# A nanobody against halocyanin, mutation by mutation

The target is halocyanin from Halobacteria, possibly a single domain of it: MVTDGDQYYFDPIGLFVEPGTTATWVNVSGAHSTVAYAESNDQAETTRIPSDAEPWSSEVLSEADATFEHTLETTGTYDYFCGPHKSLGMIGRLVVGEPGGPATEGQPPDGELPDSQTIVDQGAVSYGDFAG

The starting nanobody is: QVQLQESGGGLVQAGGSLRLSCAVSGSSLSILLVGWYRQAPGKQREFVASILTDGTTYYRDSVKGRFTISRDNAKNTVYLQMNSLKPEDTAVYYCNAADVREYRGGRGPDYWGQGTQVTVSS

Folding the sequences together gives this model.
Amino acid sequence: MVTDGDQYYFDPIGLFVEPGTTATWVNVSGAHSTVAYAESNDQAETTRIPSDAEPWSSEVLSEADATFEHTLETTGTYDYFCGPHKSLGMIGRLVVGEPGGPATEGQPPDGELPDSQTIVDQGAVSYGDFAG
Amino acid sequence: QVQLQESGGGLVQAGGSLRLSCAVSGSSLSILLVGWYRQAPGKQREFVASILTDGTTYYRDSVKGRFTISRDNAKNTVYLQMNSLKPEDTAVYYCNAADVREYRGGRGPDYWGQGTQVTVSS
Repeated sequence: MVTDGDQYYFDPIGLFVEPGTTATWVNVSGAHSTVAYAESNDQAETTRIPSDAEPWSSEVLSEADATFEHTLETTGTYDYFCGPHKSLGMIGRLVVGEPGGPATEGQPPDGELPDSQTIVDQGAVSYGDFAG
Repeated sequence: QVQLQESGGGLVQAGGSLRLSCAVSGSSLSILLVGWYRQAPGKQREFVASILTDGTTYYRDSVKGRFTISRDNAKNTVYLQMNSLKPEDTAVYYCNAADVREYRGGRGPDYWGQGTQVTVSS
């Protein structure tokens, strides 16, 4: 999770993991959170994680190297956002095992994400490569 | 063009209080994400607090319970009430704003004030 001048982003913006992997978000700079696009999270406008997946919502991490962890069991595509910077388009994507679920259709309300199959094929999509 | 003007800094004894103001011109608070940041000499600028367009607030853990961010739409001004000040709160405090309509993919122009010095003596 990065603040770099006038940029707020997740890097990589797209990441492939195997089912059962514990993903770790590391706060590099600034103050950020990671929140799944899930109905249980009030700030989320839509659901963009697999229907039987465990949602998550971190606190705001404001210290360098602070971390948040979430274990990803259910196969599919998971879209997430930064609470403080959602309206600025700070969003990301995980693909667990293979693409699937509601996130495979359209784009999130807050911006664009790499195609799920591209993430699987490449293992990770950097923010810099995707944003241009 | 959005312009930000901080005021209210100064010298205060530990345990004291200050209220910082960020007067905004050139845009409305209804479309701005506004935050307070601080930078001590030799350190990186760090987040303190923010208030979103819908009024939701976020705080750095070390200031939670002591600092309160608020806004007054009639005065187009954002405030940081700082209570129970400690010497480690000594820094230049900066106001920052982002116009949510101008951002795409986490990128856009942000606006900074010139900063106001807060010094907390022990």

The site combines the target's N-terminal stretch around D6 and Y8, a loop-and-helix segment from G83 to G89, loops bearing Q43, V60 and E112, and a helix carrying Y127, F130 and A131. The nanobody's CDR1 and CDR3 converge on target L88, while CDR2 lies against target P84.

Every structure and outcome here is a computational prediction, with nothing measured. Numbering is sequential along each chain, not by an antibody scheme. Mutations are always in the nanobody, and each variant is compared with the best design so far, the reference, initially the starting sequence.

## 1. L52I, G105I and G106S

L52 rests on target P84. The backbone of G105 hydrogen-bonds to target Y127, and that of G106 to the backbones of target Y8 and L88. The variant scores far below the reference and cannot be placed reliably. Serine may disturb the close backbone pairing at 106, but any of the three mutations could be responsible.

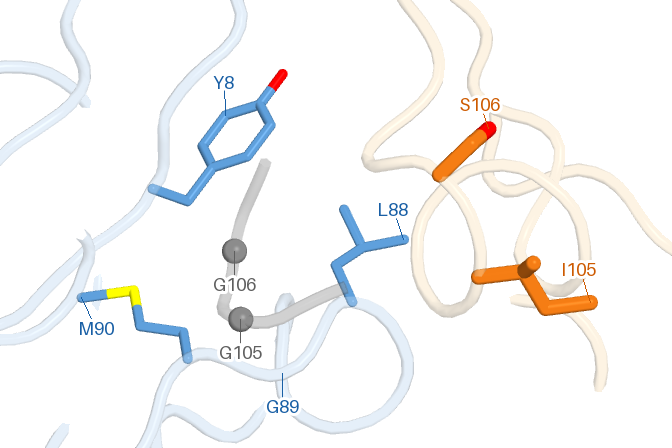
G105I and G106S overlaid on the earlier pose near target Y8, L88 and G89, with old side chains gray, new ones orange and target residues blue. Here and below, any dashes link polar atoms that lie close in one sampled model; the description keeps to bonds found in a majority of the models.

## 2. L33F

L33, in CDR1, makes a hydrophobic contact with target L88. Phenylalanine is strongly disfavored by the calculation, and no dependable binding mode emerges. The ring is probably too bulky for a spot where several nanobody residues already surround L88.

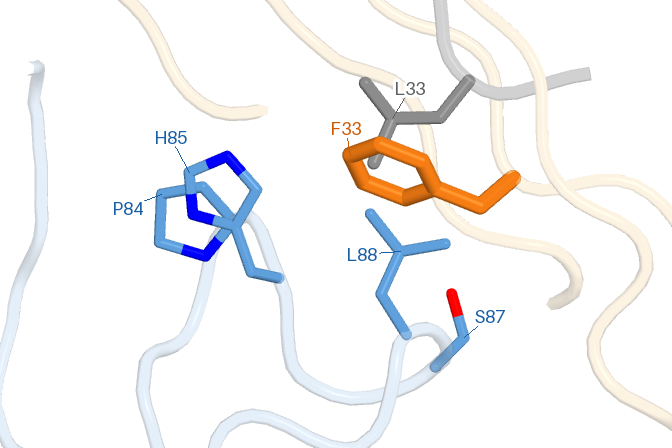
L33F beside target P84, H85, S87 and L88.

## 3. Y58H, Y103W and G108S

Y58 covers target V60, G83 and P84, Y103 lies against target Y8 and L88, and G108 just grazes target D6. Together the mutations score far below the reference, leaving the pose uncertain. Two aromatic contacts and a glycine change at once, so the cause cannot be assigned here.

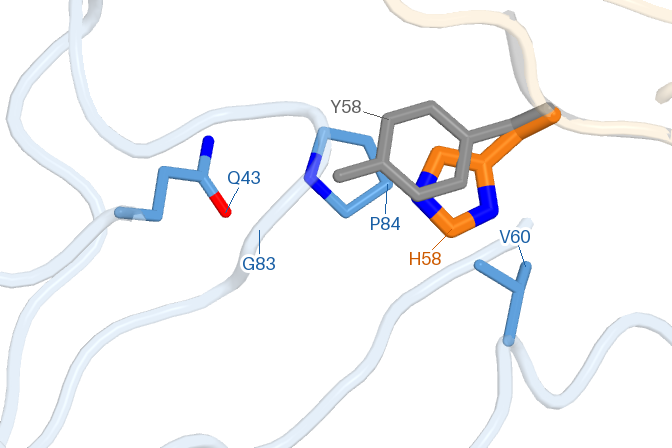
Y58H overlaid on the earlier pose, with target Q43, V60, G83 and P84.

## 4. G108Y

This variant changes only G108, the CDR3 glycine that brushes target D6. The calculation heavily disfavors it and finds no convincing pose. Such a faint contact does not explain the loss; perhaps the loop has no room for a ring, or needs glycine's backbone freedom.

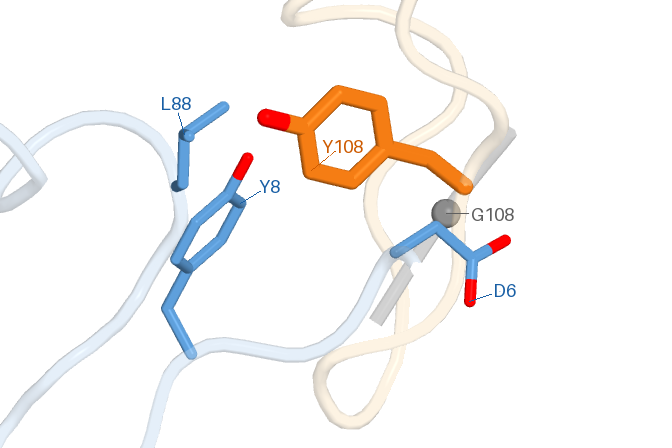
G108Y with target D6, Y8 and L88.

## 5. G108S

The same glycine, at the edge of target D6, becomes serine on its own. This also scores far below the reference, with no trustworthy placement. Since even a small side chain is costly, backbone geometry seems likelier than bulk alone. G108S could by itself account for variant 3.

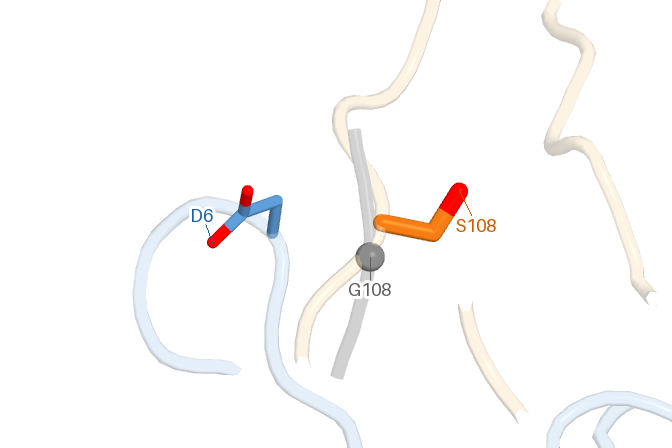
G108S next to target D6.

## 6. L52H

Histidine replaces the CDR2 leucine that sits against target P84. The variant scores below the reference, and its pose is unresolved. A rigid imidazole may fit this spot poorly, though there are no contacts to confirm it.

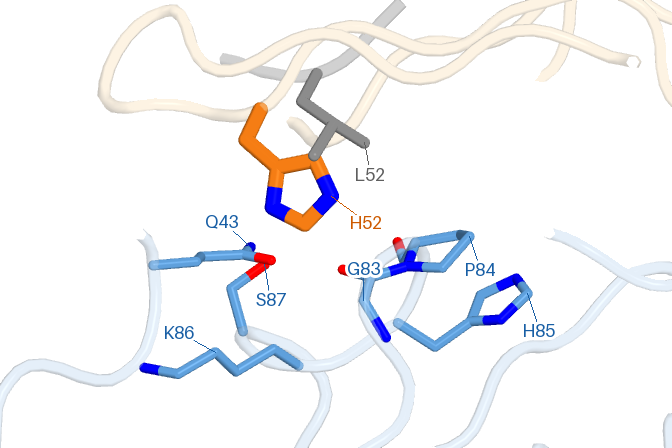
L52H facing target Q43 and G83 through S87.

## 7. G108I

Isoleucine takes the place of G108, which scarcely reaches target D6. The result is strongly disfavored, again without a settled pose. A β-branched residue restricts the backbone, consistent with a loop that depends on glycine here.

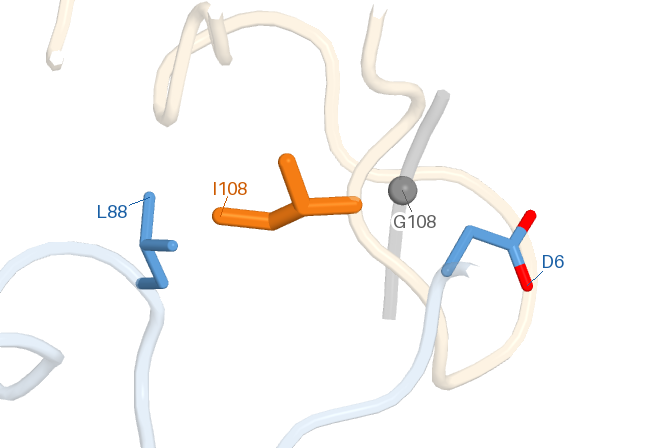
G108I overlaid on the earlier pose, near target D6 and L88.

## 8. L52E, G105K and D110E

L52 contacts target P84, the G105 backbone bonds to target Y127, and D110 only skims target G5, D6 and Y8. This combination scores far above the reference and replaces it.

E52 hydrogen-bonds to the backbone of target K86 and S87, and to the S87 side chain. K105 keeps the Y127 bond, forms a salt bridge with target E112, lies along F130 and A131, and bonds to the F130 backbone. E110 rests against target Y8 and hydrogen-bonds to it, despite the like charge of target D6 nearby. Nanobody Y58 also gains a bond to the target G83 backbone.

A carboxylate suits the start of a helix, where backbone NH groups are exposed, and lysine suits an acidic neighbor. Both plausibly help, but no mutation can be credited individually.

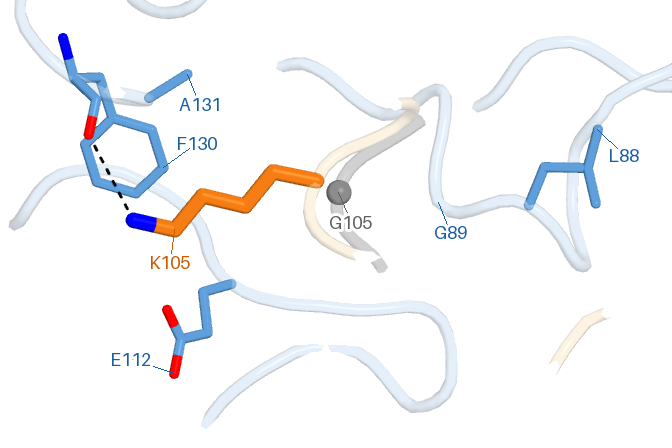
G105K among target L88, G89, E112, F130 and A131.

## 9. E52K

E52, now hydrogen-bonded to target K86 and S87, has its charge reversed. The variant falls far below the new reference and has no reliable pose. Lysine cannot accept those hydrogen bonds and brings positive charge toward target K86, which suggests that the glutamate matters.

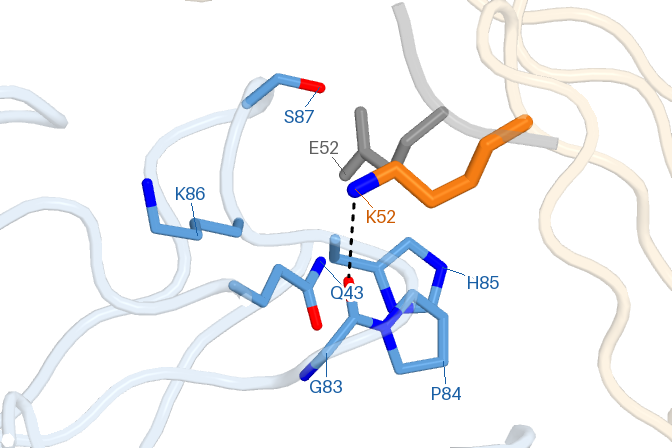
E52K facing target Q43 and G83 through S87.

## 10. G108I

Isoleucine is tried in the new background, where G108 makes a backbone-to-backbone hydrogen bond with target D6. The calculation disfavors it by a wide margin and cannot position the nanobody with confidence. The added contacts elsewhere apparently do not compensate for losing this glycine.

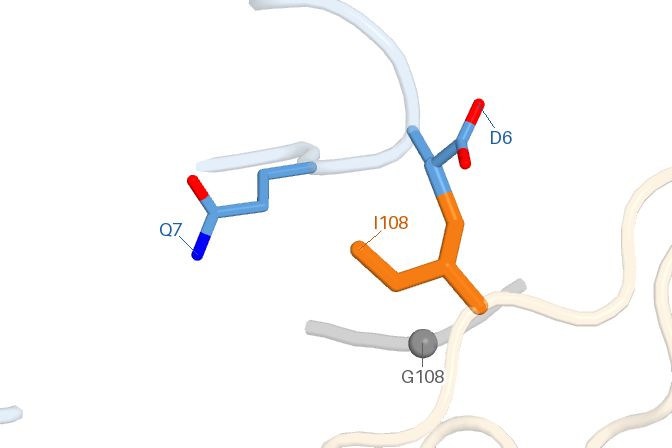
G108I beside target D6 and Q7.

## 11. Y58S, K105N and R107H

Y58 spans target V60, G83 and P84, with hydrogen bonds to Q43 and the G83 backbone. K105 engages target E112, Y127, F130 and A131, while R107 lies against target Q7, Y127 and A131 and bonds to Y127. The variant scores far below the reference.

S58 keeps only P84. N105 bonds to Y127 and the E112 backbone, but the salt bridge and the F130 and A131 contacts are gone. H107 reaches only Q7, to which it hydrogen-bonds. All three side chains are shorter, and the combined loss of coverage probably explains the drop.

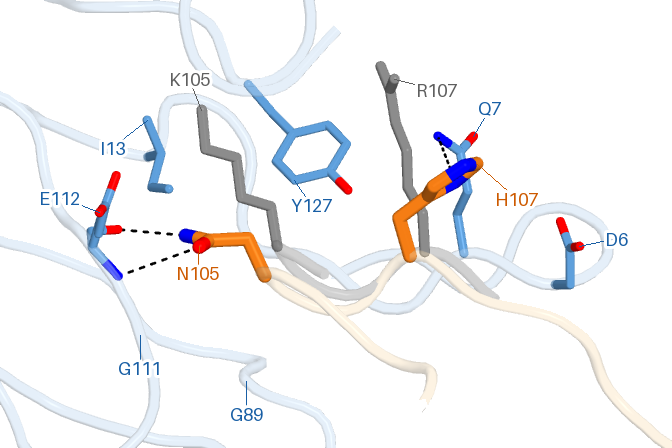
K105N and R107H with target D6, Q7, E112 and Y127.

## 12. G108S

Serine is revisited now that G108 pairs with the backbone of target D6. It is heavily disfavored, and the pose is indeterminate. In both backgrounds, then, even a small side chain seems to upset this part of CDR3.

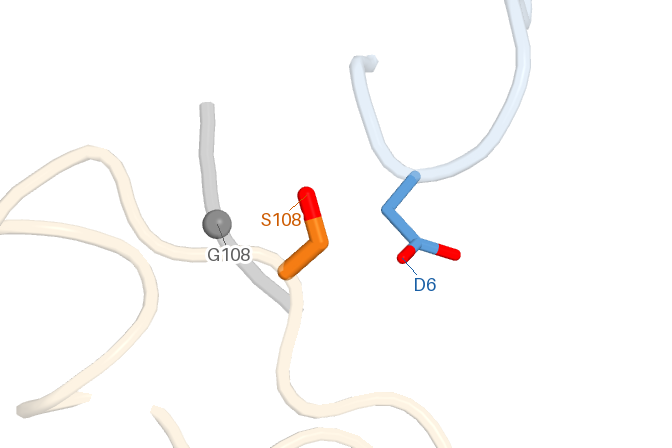
G108S against target D6.

## 13. Y103I

Y103, which contacts both target Y8 and L88, becomes isoleucine. The variant lands far below the reference, with no credible arrangement of the complex. Hydrophobicity alone seems insufficient; tyrosine's particular size and flat shape may be what bridges the two residues.

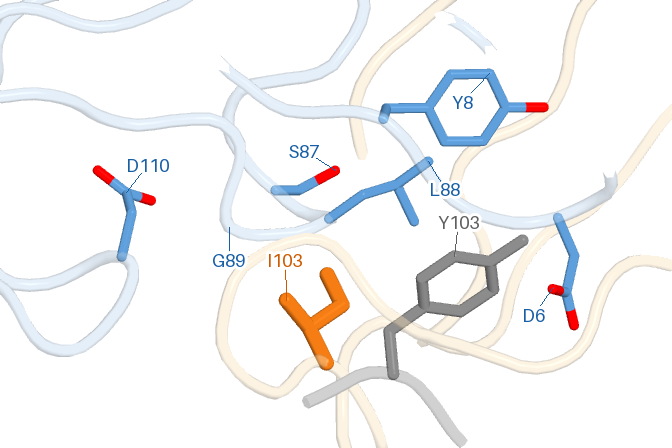
Y103I near target Y8, S87, L88 and G89.

## 14. V100P

V100, in CDR3, sits against target S87 and L88. Proline is favored by the calculation, and this variant becomes the reference. P100 touches the same two residues, while nanobody E52 gains contact with target P84 and Y58 loses its bond to the G83 backbone. These small shifts do not clearly explain the gain; proline may stiffen the loop in a suitable conformation.

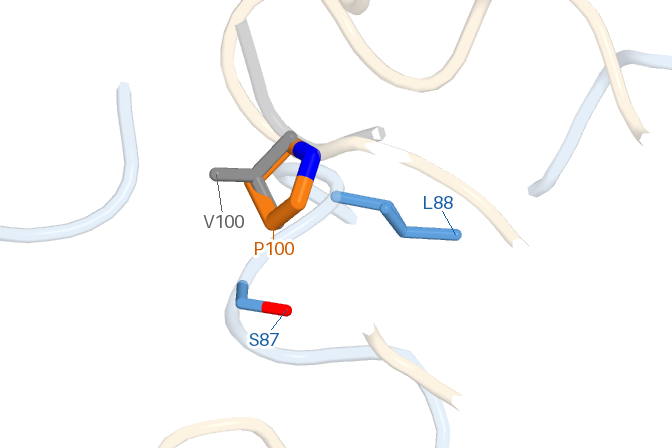
V100P against target S87 and L88.

## 15. L33W, Y59L and Y103L

L33 contacts target L88, Y59 is marginally in touch with target V60, and Y103 bridges target Y8 and L88. The three together score far below the reference.

W33 lies against target H85 and L88 and bonds to the P84 backbone. L103 retains both partners, and L59 has no persistent contact. Framework residues Y37, Q44 and F47 pick up target H85, A64 and P84, respectively, but E52 loses P84 and its bonds to the K86 and S87 backbone. The tryptophan may wedge the nanobody out of position, in keeping with L33F, although losing Y103 could matter as much.

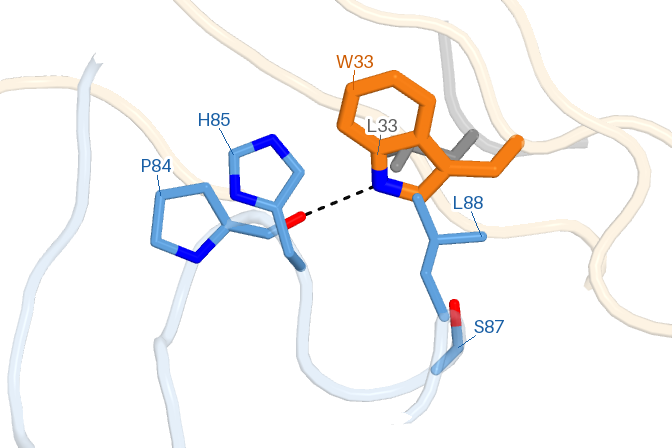
L33W beside target P84, H85, S87 and L88.

## 16. L33V

The leucine facing target L88 is shortened to valine. This scores above the reference and is carried forward. V33 still contacts L88, with no new partner to account for the improvement. Given the results with phenylalanine and tryptophan, a smaller side chain probably eases crowding.

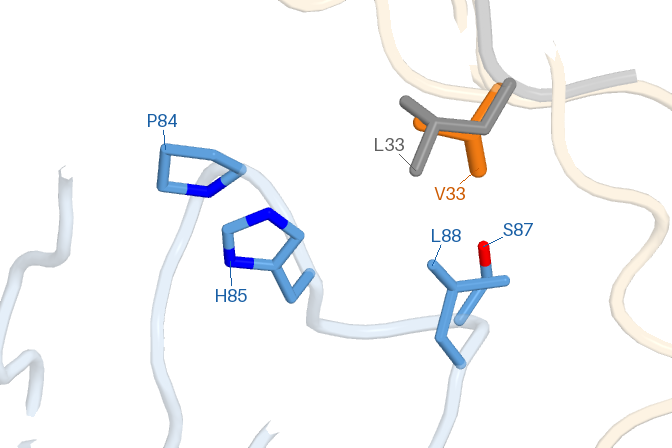
L33V beside target P84, H85, S87 and L88.

## What the target wants

The best design is variant 16, which carries L33V, L52E, V100P, G105K and D110E. It scores far above the start, and its interface is predicted with confidence.

Its sequence is: QVQLQESGGGLVQAGGSLRLSCAVSGSSLSILVVGWYRQAPGKQREFVASIETDGTTYYRDSVKGRFTISRDNAKNTVYLQMNSLKPEDTAVYYCNAADPREYRKGRGPEYWGQGTQVTVSS

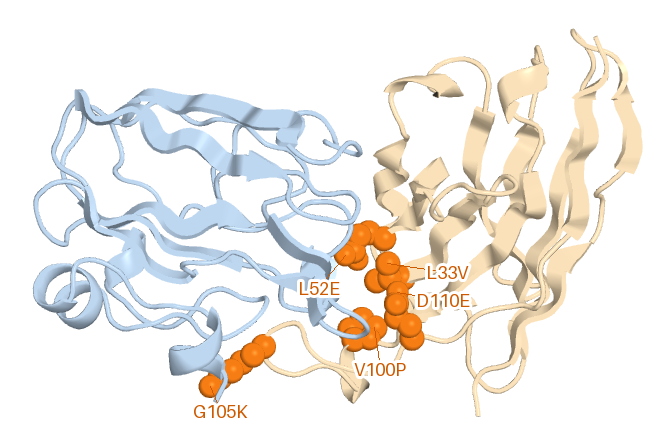
The final complex, with the target pale blue, the nanobody pale orange and the side chains that differ from the start as orange spheres.

The predictions favor a compact hydrophobic cluster around target L88, made of valine at 33, alanine at 98, proline at 100 and tyrosine at 103. Around it they favor long charged side chains, which were introduced as a set: glutamate at 52 for target K86 and S87, lysine at 105 for target E112 and F130, and glutamate at 110 for target Y8.

Nanobody G106 and G108 pair with the target backbone, and glycine at 108 outscores every replacement tried. G106, Y58 over target V60 and P84, and R107 against target Q7 look worth keeping, though each was changed only alongside other positions. The calculations argue against aromatic bulk at 33, lysine or histidine at 52, an aliphatic residue at 103, and adding a side chain at 108.